The target is the cyclic-phosphate processing receiver domain-containing protein from Paenibacillaceae, or possibly one domain of it.

Target sequence: MYLFMDDYRPCPPGFKLARDADECLLLLHENPISILSLDYDLGPGQPTGKDVAAAIAGKRLYPREIYLHSSSPEGRRAMYELLYANKPEGVTVHNGPIPEERMREIRKGSER

Starting nanobody (VHH), numbered sequentially along the chain: QVQLVESGGGLVQAGGSLRLSCAASGRTSLINAMAWFRQAPGKEREFVAAVDDGGSTEYADSVKGRFTISRDNAKNTVFLQMNSLKPEDTAVYYCAARLLPLSLSEAENYSYWGQGTQVTVSS

Modelled complex:
Amino acid sequence: MYLFMDDYRPCPPGFKLARDADECLLLLHENPISILSLDYDLGPGQPTGKDVAAAIAGKRLYPREIYLHSSSPEGRRAMYELLYANKPEGVTVHNGPIPEERMREIRKGSER
Amino acid sequence: QVQLVESGGGLVQAGGSLRLSCAASGRTSLINAMAWFRQAPGKEREFVAAVDDGGSTEYADSVKGRFTISRDNAKNTVFLQMNSLKPEDTAVYYCAARLLPLSLSEAENYSYWGQGTQVTVSS
Repeated sequence: MYLFMDDYRPCPPGFKLARDADECLLLLHENPISILSLDYDLGPGQPTGKDVAAAIAGKRLYPREIYLHSSSPEGRRAMYELLYANKPEGVTVHNGPIPEERMREIRKGSER
Repeated sequence: QVQLVESGGGLVQAGGSLRLSCAASGRTSLINAMAWFRQAPGKEREFVAAVDDGGSTEYADSVKGRFTISRDNAKNTVFLQMNSLKPEDTAVYYCAARLLPLSLSEAENYSYWGQGTQVTVSS
């Protein structure tokens, strides 16, 4: 399963959407997630993607790959440093969004 | 996903003691912290005490030295030992739980709530 956490962006084809932090954690706990893409800013008064990253690390909920699609450079760096420092063997943490070519490949796979 | 059930409330004379319990069920392995809040008639809900999964605790100033929060991780149960009770402690006491490592004292940080248990302290 591919998981996309964002409070306002459309969910990319081939992904499951989490609109908030709790939903993201529940889906990570309940499902074998191979790709997770996190946003930092989840709206006013809400937890951030850094809080989700802390929960992933603390509860050992790492998927195989993590991408960060935040437009906030400081938010992205905070998530990256926390996730990378605590990552298990075999996990890849990318300091950026899913590359466009890979997004196209995922979409093609979901259309079949 | 997480259900909370409070027990142990009741009527007690000033200076007395009560012990509240809160049992969690469901996705309890995701719980980062559990807390007690209380609400007296005509007042806003206020923080009482909390404990996180690392054992760190926090108390409201009004209950420090009189109340003790503890957690039995094996049973996913949190307790509030209330000693030296005052009429001002009269309230409905709510158990709360959260999944994220946020500030312990803010009600907005808690996603799961029990039904509440009445505590009445008579003078």

Every structure and outcome described here comes from computational prediction, and no binding has been measured.

The first mutant carries L100F, which puts an aromatic ring in place of a leucine in the binder's CDR3. The starting design cannot be placed reliably on the target, so the leucine has no identifiable partners. Predicted binding is weaker with the swap. The mutant's position is just as uncertain, leaving no contacts from which to draw an explanation, and the starting design remains the incumbent, the best design so far.

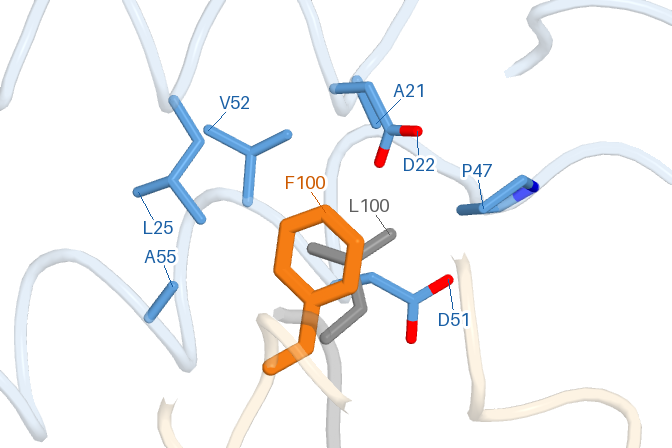
L100F near target residues A21, D22, L25, P47, D51, V52 and A55, with the old side chain in gray, the new one in orange and the target's residues in blue. The close-ups each come from a single predicted structure, whose polar contacts are dashed; some don't hold up in repeat predictions, and the text doesn't count them.

One position along CDR3, P101I replaces a proline whose contacts are likewise unknown. This swap is predicted to impair binding and is set aside. Again the model settles on no particular arrangement of the two proteins. Proline restricts the backbone more than isoleucine does, so the loop may have lost some useful stiffness, but there are no contacts to support that idea.

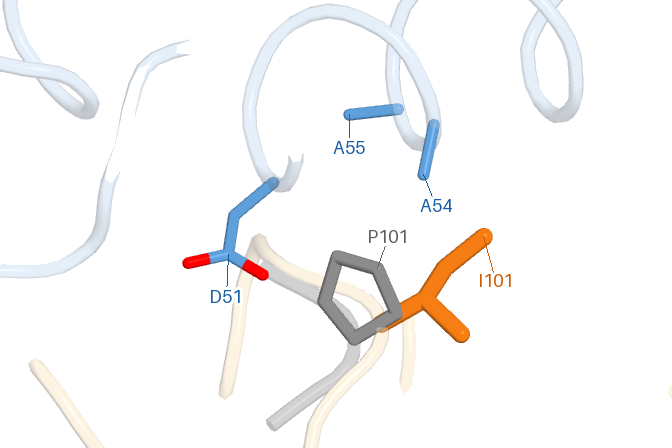
The P101I swap beside target residues D51, A54 and A55.

E108R reverses a charge farther along CDR3, at a glutamate with no assignable partner. Predicted binding is stronger, and this mutant becomes the incumbent. The nanobody now takes up a definable position on the target, yet R108 itself makes no consistent contact with it. The contacts therefore do not explain the gain. The arginine might influence the shape of the loop, or make the binder's overall charge better suited to a surface that includes the target's acidic D22 and D51.

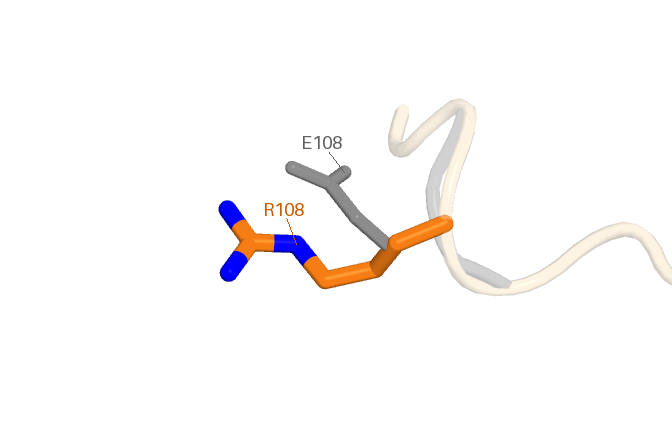
The E108R swap, with no target residue near enough to be drawn.

In the incumbent, the binder's L102 in CDR3 rests against the target's P47, in a loop, and D51, in a helix. L102W replaces it with the largest aromatic side chain. Predicted binding is much weaker, and the leucine stays. The mutant no longer has a dependable docking position, which suggests that the space beside P47 and D51 accommodates a leucine but not a broad, rigid indole ring.

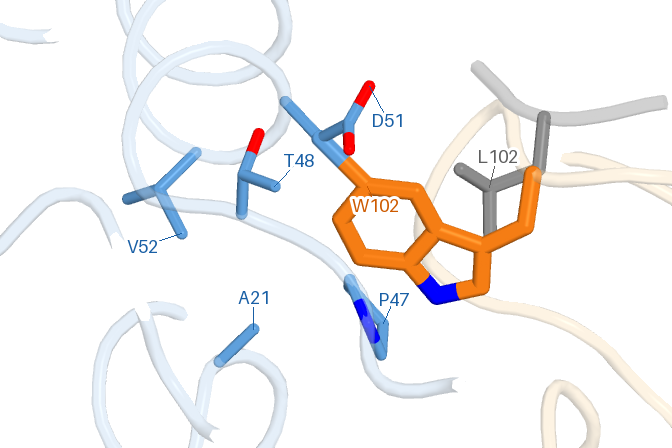
L102W with target residues A21, P47, T48, D51 and V52.

The binder's S111, near the end of CDR3, forms a hydrogen bond with the target's helical D22. S111A removes the hydroxyl group and leaves the rest of the residue intact. The swap is predicted to impair binding severely and is not kept. With alanine here, the model cannot place the nanobody with confidence. So small a change having so large an effect suggests that a polar partner for the D22 carboxylate helps hold the binder in position.

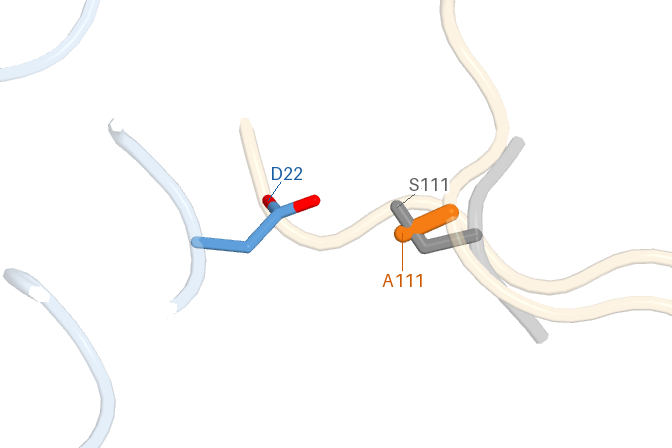
S111A next to the target's D22.

The next mutant introduces L100F again, now alongside R108. In this background the binder's L100 is nestled among the target's A21, L25, P47, D51 and V52, a mostly nonpolar pocket formed by helical residues and a loop proline. Predicted binding is far weaker than the incumbent's. No reliable arrangement survives the swap. Phenylalanine is hydrophobic too, so the likely problem is shape: its flat ring may not fit where the smaller, branched leucine does. L100 is retained.

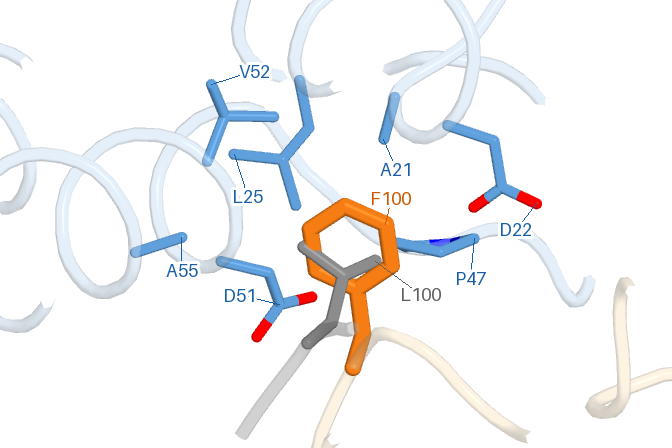
L100F among target residues A21, D22, L25, P47, D51, V52 and A55.

The neighboring CDR3 residue, L99, lies against the target's D22, and L99D turns it into an aspartate. This is predicted to impair binding greatly, so the incumbent stands. The mutant's placement on the target becomes uncertain. A plausible reason is that the swap both removes nonpolar packing surface and sets one negative charge beside another.

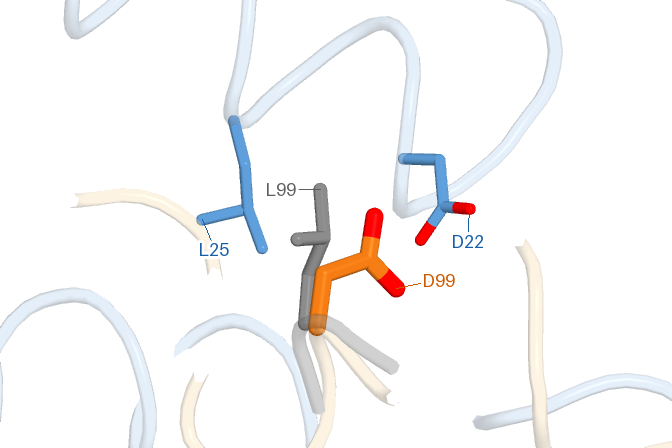
L99D, laid onto the earlier design's pose, with target residues D22 and L25.

S111R exchanges the binder's serine, with its hydrogen bond to the target's D22, for a long, positively charged side chain. Predicted binding is essentially unchanged, and the incumbent keeps its serine. R111 lies along D22 and forms salt bridges with both D20 and D22 of the target. Unlike alanine, arginine still offers the carboxylate a polar partner, which probably explains why it is tolerated. The added charge pairing may bring no net benefit because charged groups must shed water, and a flexible side chain must lose freedom, to form it.

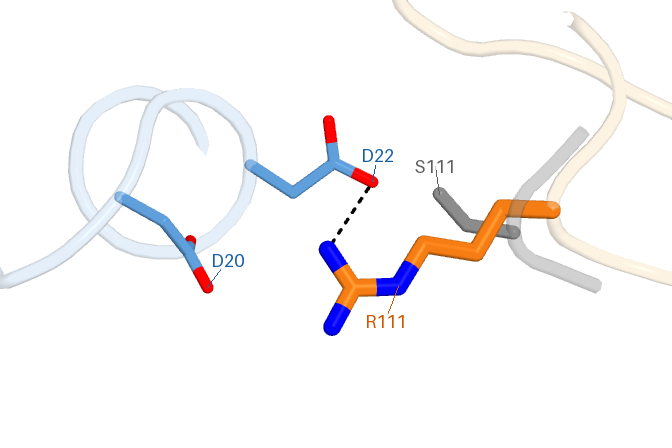
S111R with the target's D20 and D22.

In CDR1, the binder's R27 touches the target's E30 and forms a salt bridge with it. R27P substitutes a small, uncharged ring that constrains the backbone. Predicted binding is much stronger, and the mutant takes over as the incumbent, carrying both P27 and R108. The proline gives up E30 and sits against the target's helical L26. In CDR3, the binder's L99 gains contact with the target's L25, while L102 loses contact with P47. A compact nonpolar contact and a stiffer CDR1 are plausibly worth more here than the salt bridge, and the changes in CDR3 suggest that the whole binder settles a little differently.

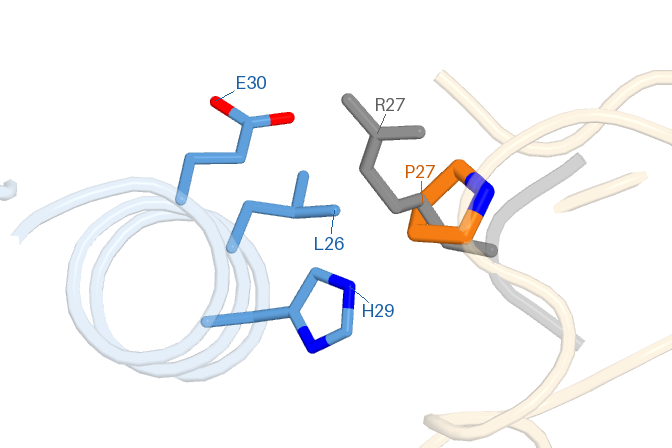
R27P beside target residues L26, H29 and E30.

The binder's L99 now touches both D22 and L25 on the target. L99T shortens it and adds a hydroxyl group. The swap is predicted to impair binding substantially and is discarded. T99 forms a hydrogen bond with D22 but loses the leucine's packing. Elsewhere, the binder's L30 trades the target's L61 for L25, and L102 regains P47. The new hydrogen bond apparently cannot make up for the lost nonpolar bulk, so position 99 seems to need more than a polar partner for the aspartate.

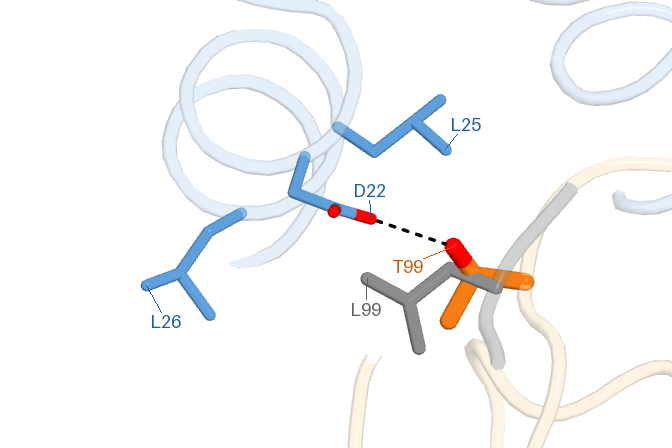
L99T with target residues D22, L25 and L26.

Y112, at the end of CDR3, also forms a hydrogen bond with the target's D22. Y112F keeps the ring and deletes its hydroxyl. Predicted binding stays about the same, and the swap is not carried forward. F112 has no persistent contact with the target, so the hydrogen bond appears dispensable in this background. Comparison with S111A suggests that hydrogen bonds to the same target residue can differ greatly in value.

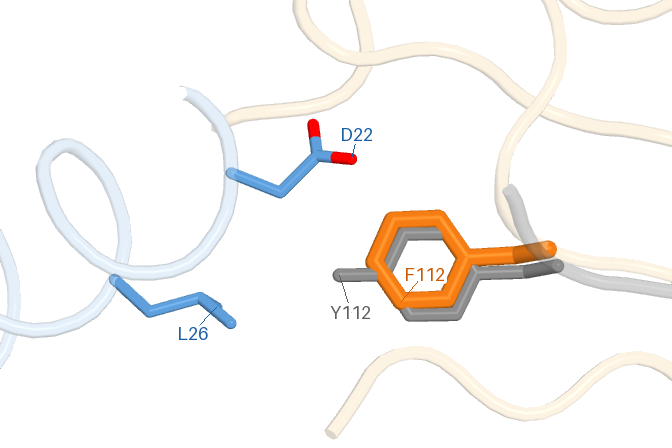
Y112F near the target's D22 and L26.

S111L places a nonpolar side chain where the binder's serine hydrogen-bonds to the target's D22. Predicted binding is weaker, and S111 stays. The leucine touches D22 but cannot donate a hydrogen bond to it from its side chain. This fits the earlier swaps at this position: serine and arginine can satisfy the carboxylate, whereas alanine and leucine cannot.

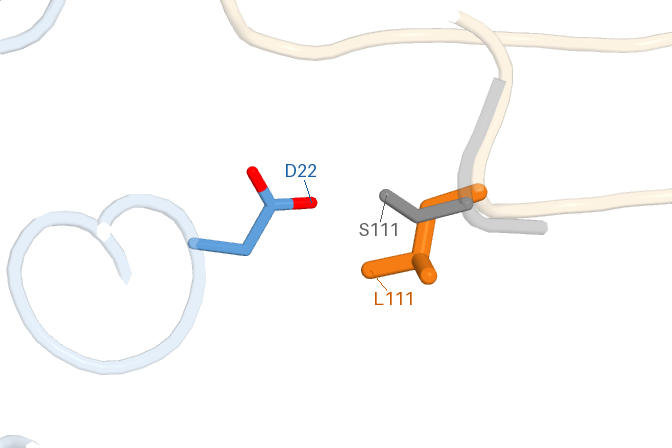
S111L against the target's D22.

The binder's L102 contacts the target's D51 in the incumbent, and L102M replaces it with an unbranched side chain of similar size. The swap is predicted to impair binding, leaving the incumbent in place. M102 reaches the target's P47 instead of D51, and the binder's L100 loses its contact with V52. The more flexible methionine may let this part of CDR3 shift, loosening the fit of L100 in its pocket. Together with the tryptophan mutant, this suggests that shape matters here as well as hydrophobicity.

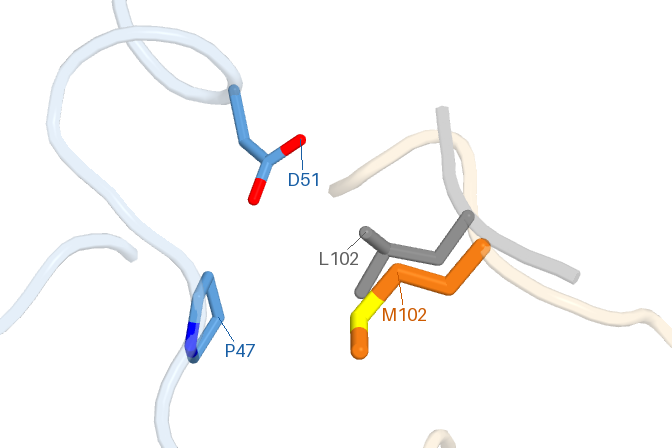
L102M with target residues P47 and D51.

L99K puts a positive charge at the CDR3 position where leucine packs against the target's D22 and L25. Predicted binding is far weaker, and the mutant is dropped. The model finds no convincing placement for it. Lysine could in principle pair with D22, but its charged tip would be a poor neighbor for L25. Since aspartate and threonine also do badly, the common cause is probably the loss of a broad nonpolar surface, whatever the charge of the replacement.

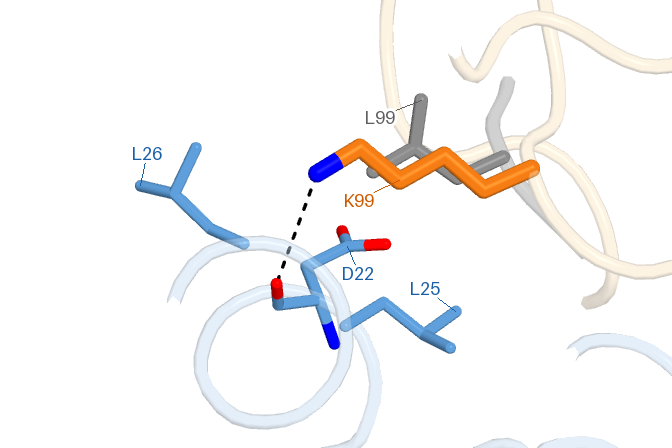
L99K near target residues D22, L25 and L26.

With L102E, the binder's leucine lying against the target's D51 becomes a glutamate. This swap is predicted to impair binding sharply and is not adopted. The nanobody again loses its defined position. Repulsion between the two carboxylates is a likely contributor, compounded by the loss of the leucine's close packing.

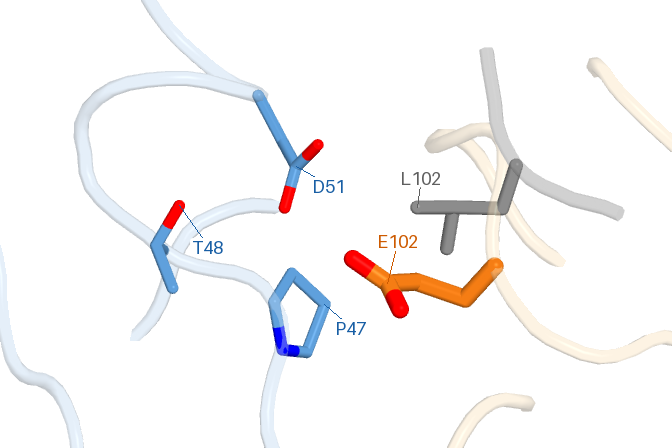
L102E beside target residues P47, T48 and D51.

L99Y replaces the binder's leucine, in contact with the target's D22 and L25, with a larger aromatic side chain bearing a hydroxyl. Predicted binding is stronger, and Y99 joins P27 and R108 in the new incumbent. The tyrosine packs against the same target residues. Around it, the binder's framework residue Q1 gains contact with the target's L26, Y112 adds packing against D22, and L30 moves from L61 to L25, while L100 loses touch with L25. The ring probably supplies more of the nonpolar surface that aspartate, threonine and lysine lack, although the nearby adjustments may also contribute. Position 99 thus seems to have room for an aromatic ring where position 100 does not.

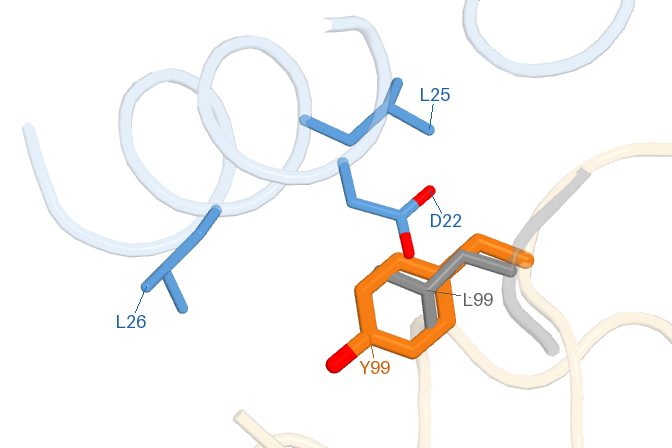
L99Y with target residues D22, L25 and L26.

In CDR1, the binder's L30 lies across the target's helical L25, L26 and H29. L30I keeps the size of the side chain but moves its branch point closer to the backbone. The swap is predicted to impair binding, so the leucine is kept. I30 still touches L26 and H29 but exchanges L25 for the target's loop residue L61, while the binder's L100 regains L25. The altered branching probably fits the helix less closely, though such a modest reshuffling of contacts does not establish the cause.

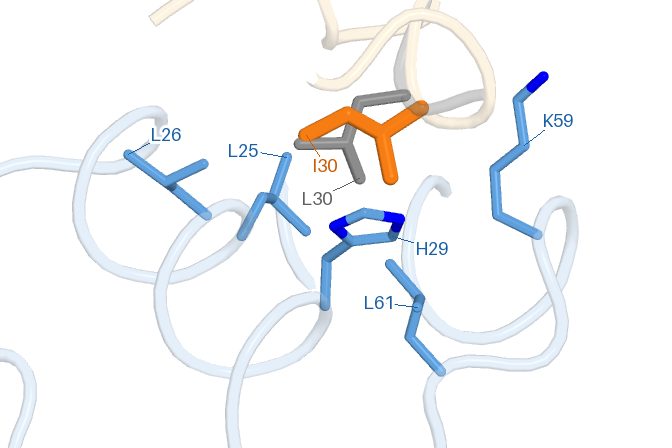
L30I among target residues L25, L26, H29, K59 and L61.

P27G removes the CDR1 proline ring that rests on the target's L26. Predicted binding is much weaker, and the incumbent is unchanged. G27 makes no lasting contact with the target, and the binder's L30 loses its contact with L25. This suggests that proline's earlier benefit involves more than getting rid of arginine. Its packing, its restraint of the backbone, or both appear to matter, and glycine provides neither.

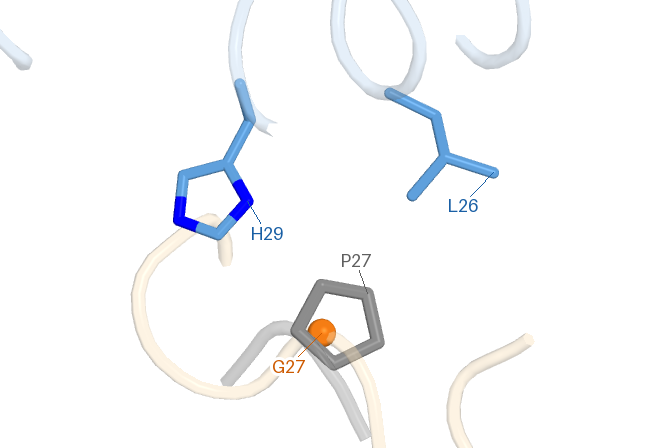
P27G near the target's L26 and H29.

The best design overall carries R27P, L99Y and E108R. Its predicted binding is far stronger than that of the starting nanobody, although the modelled interface is only moderately confident.

Final sequence: QVQLVESGGGLVQAGGSLRLSCAASGPTSLINAMAWFRQAPGKEREFVAAVDDGGSTEYADSVKGRFTISRDNAKNTVFLQMNSLKPEDTAVYYCAARYLPLSLSEARNYSYWGQGTQVTVSS

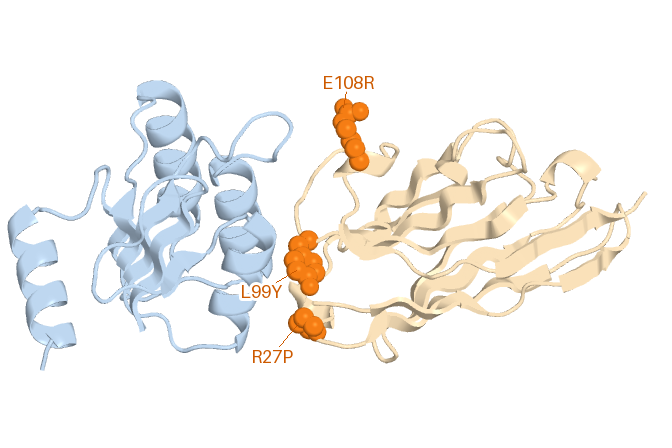
The whole final complex, with the target in pale blue, the binder in pale orange and the side chains that differ from the start as orange spheres.

For this target, the predictions favor a binder that covers the helical surface around D22, L25 and L26 with well-fitted, largely nonpolar side chains. In CDR1, that means proline at 27 against the target's L26, and leucine at 30 across L25, L26 and H29. In CDR3, position 99 favors a large packing surface against D22 and L25, with tyrosine ahead of leucine. Leucine is preferred at 100, beside the target's A21, P47 and D51, and at 102, against D51. Proline at 101, which touches the target's A54, is preferred to isoleucine, though that comparison comes from the uncertain starting design.

Among polar positions, the predictions favor a hydrogen-bond donor at 111 for the target's D22, with serine and arginine doing about equally well, while the hydroxyl of Y112 appears optional. Arginine is favored over glutamate at 108 despite having no steady contact. The final model also shows the binder's S29 hydrogen-bonded to the target's H29, and the target's K59 held by backbone hydrogen bonds involving the binder's S29 and I31 and by a salt bridge with D53 in CDR2, but no swap tests these residues.

The predictions disfavor charged or small polar residues at 99, phenylalanine at 100, tryptophan, methionine or glutamate at 102, nonpolar residues at 111, isoleucine at 30, and glycine or arginine at 27. Across these mutants, they favor preserving close packing over trading it for a hydrogen bond or salt bridge.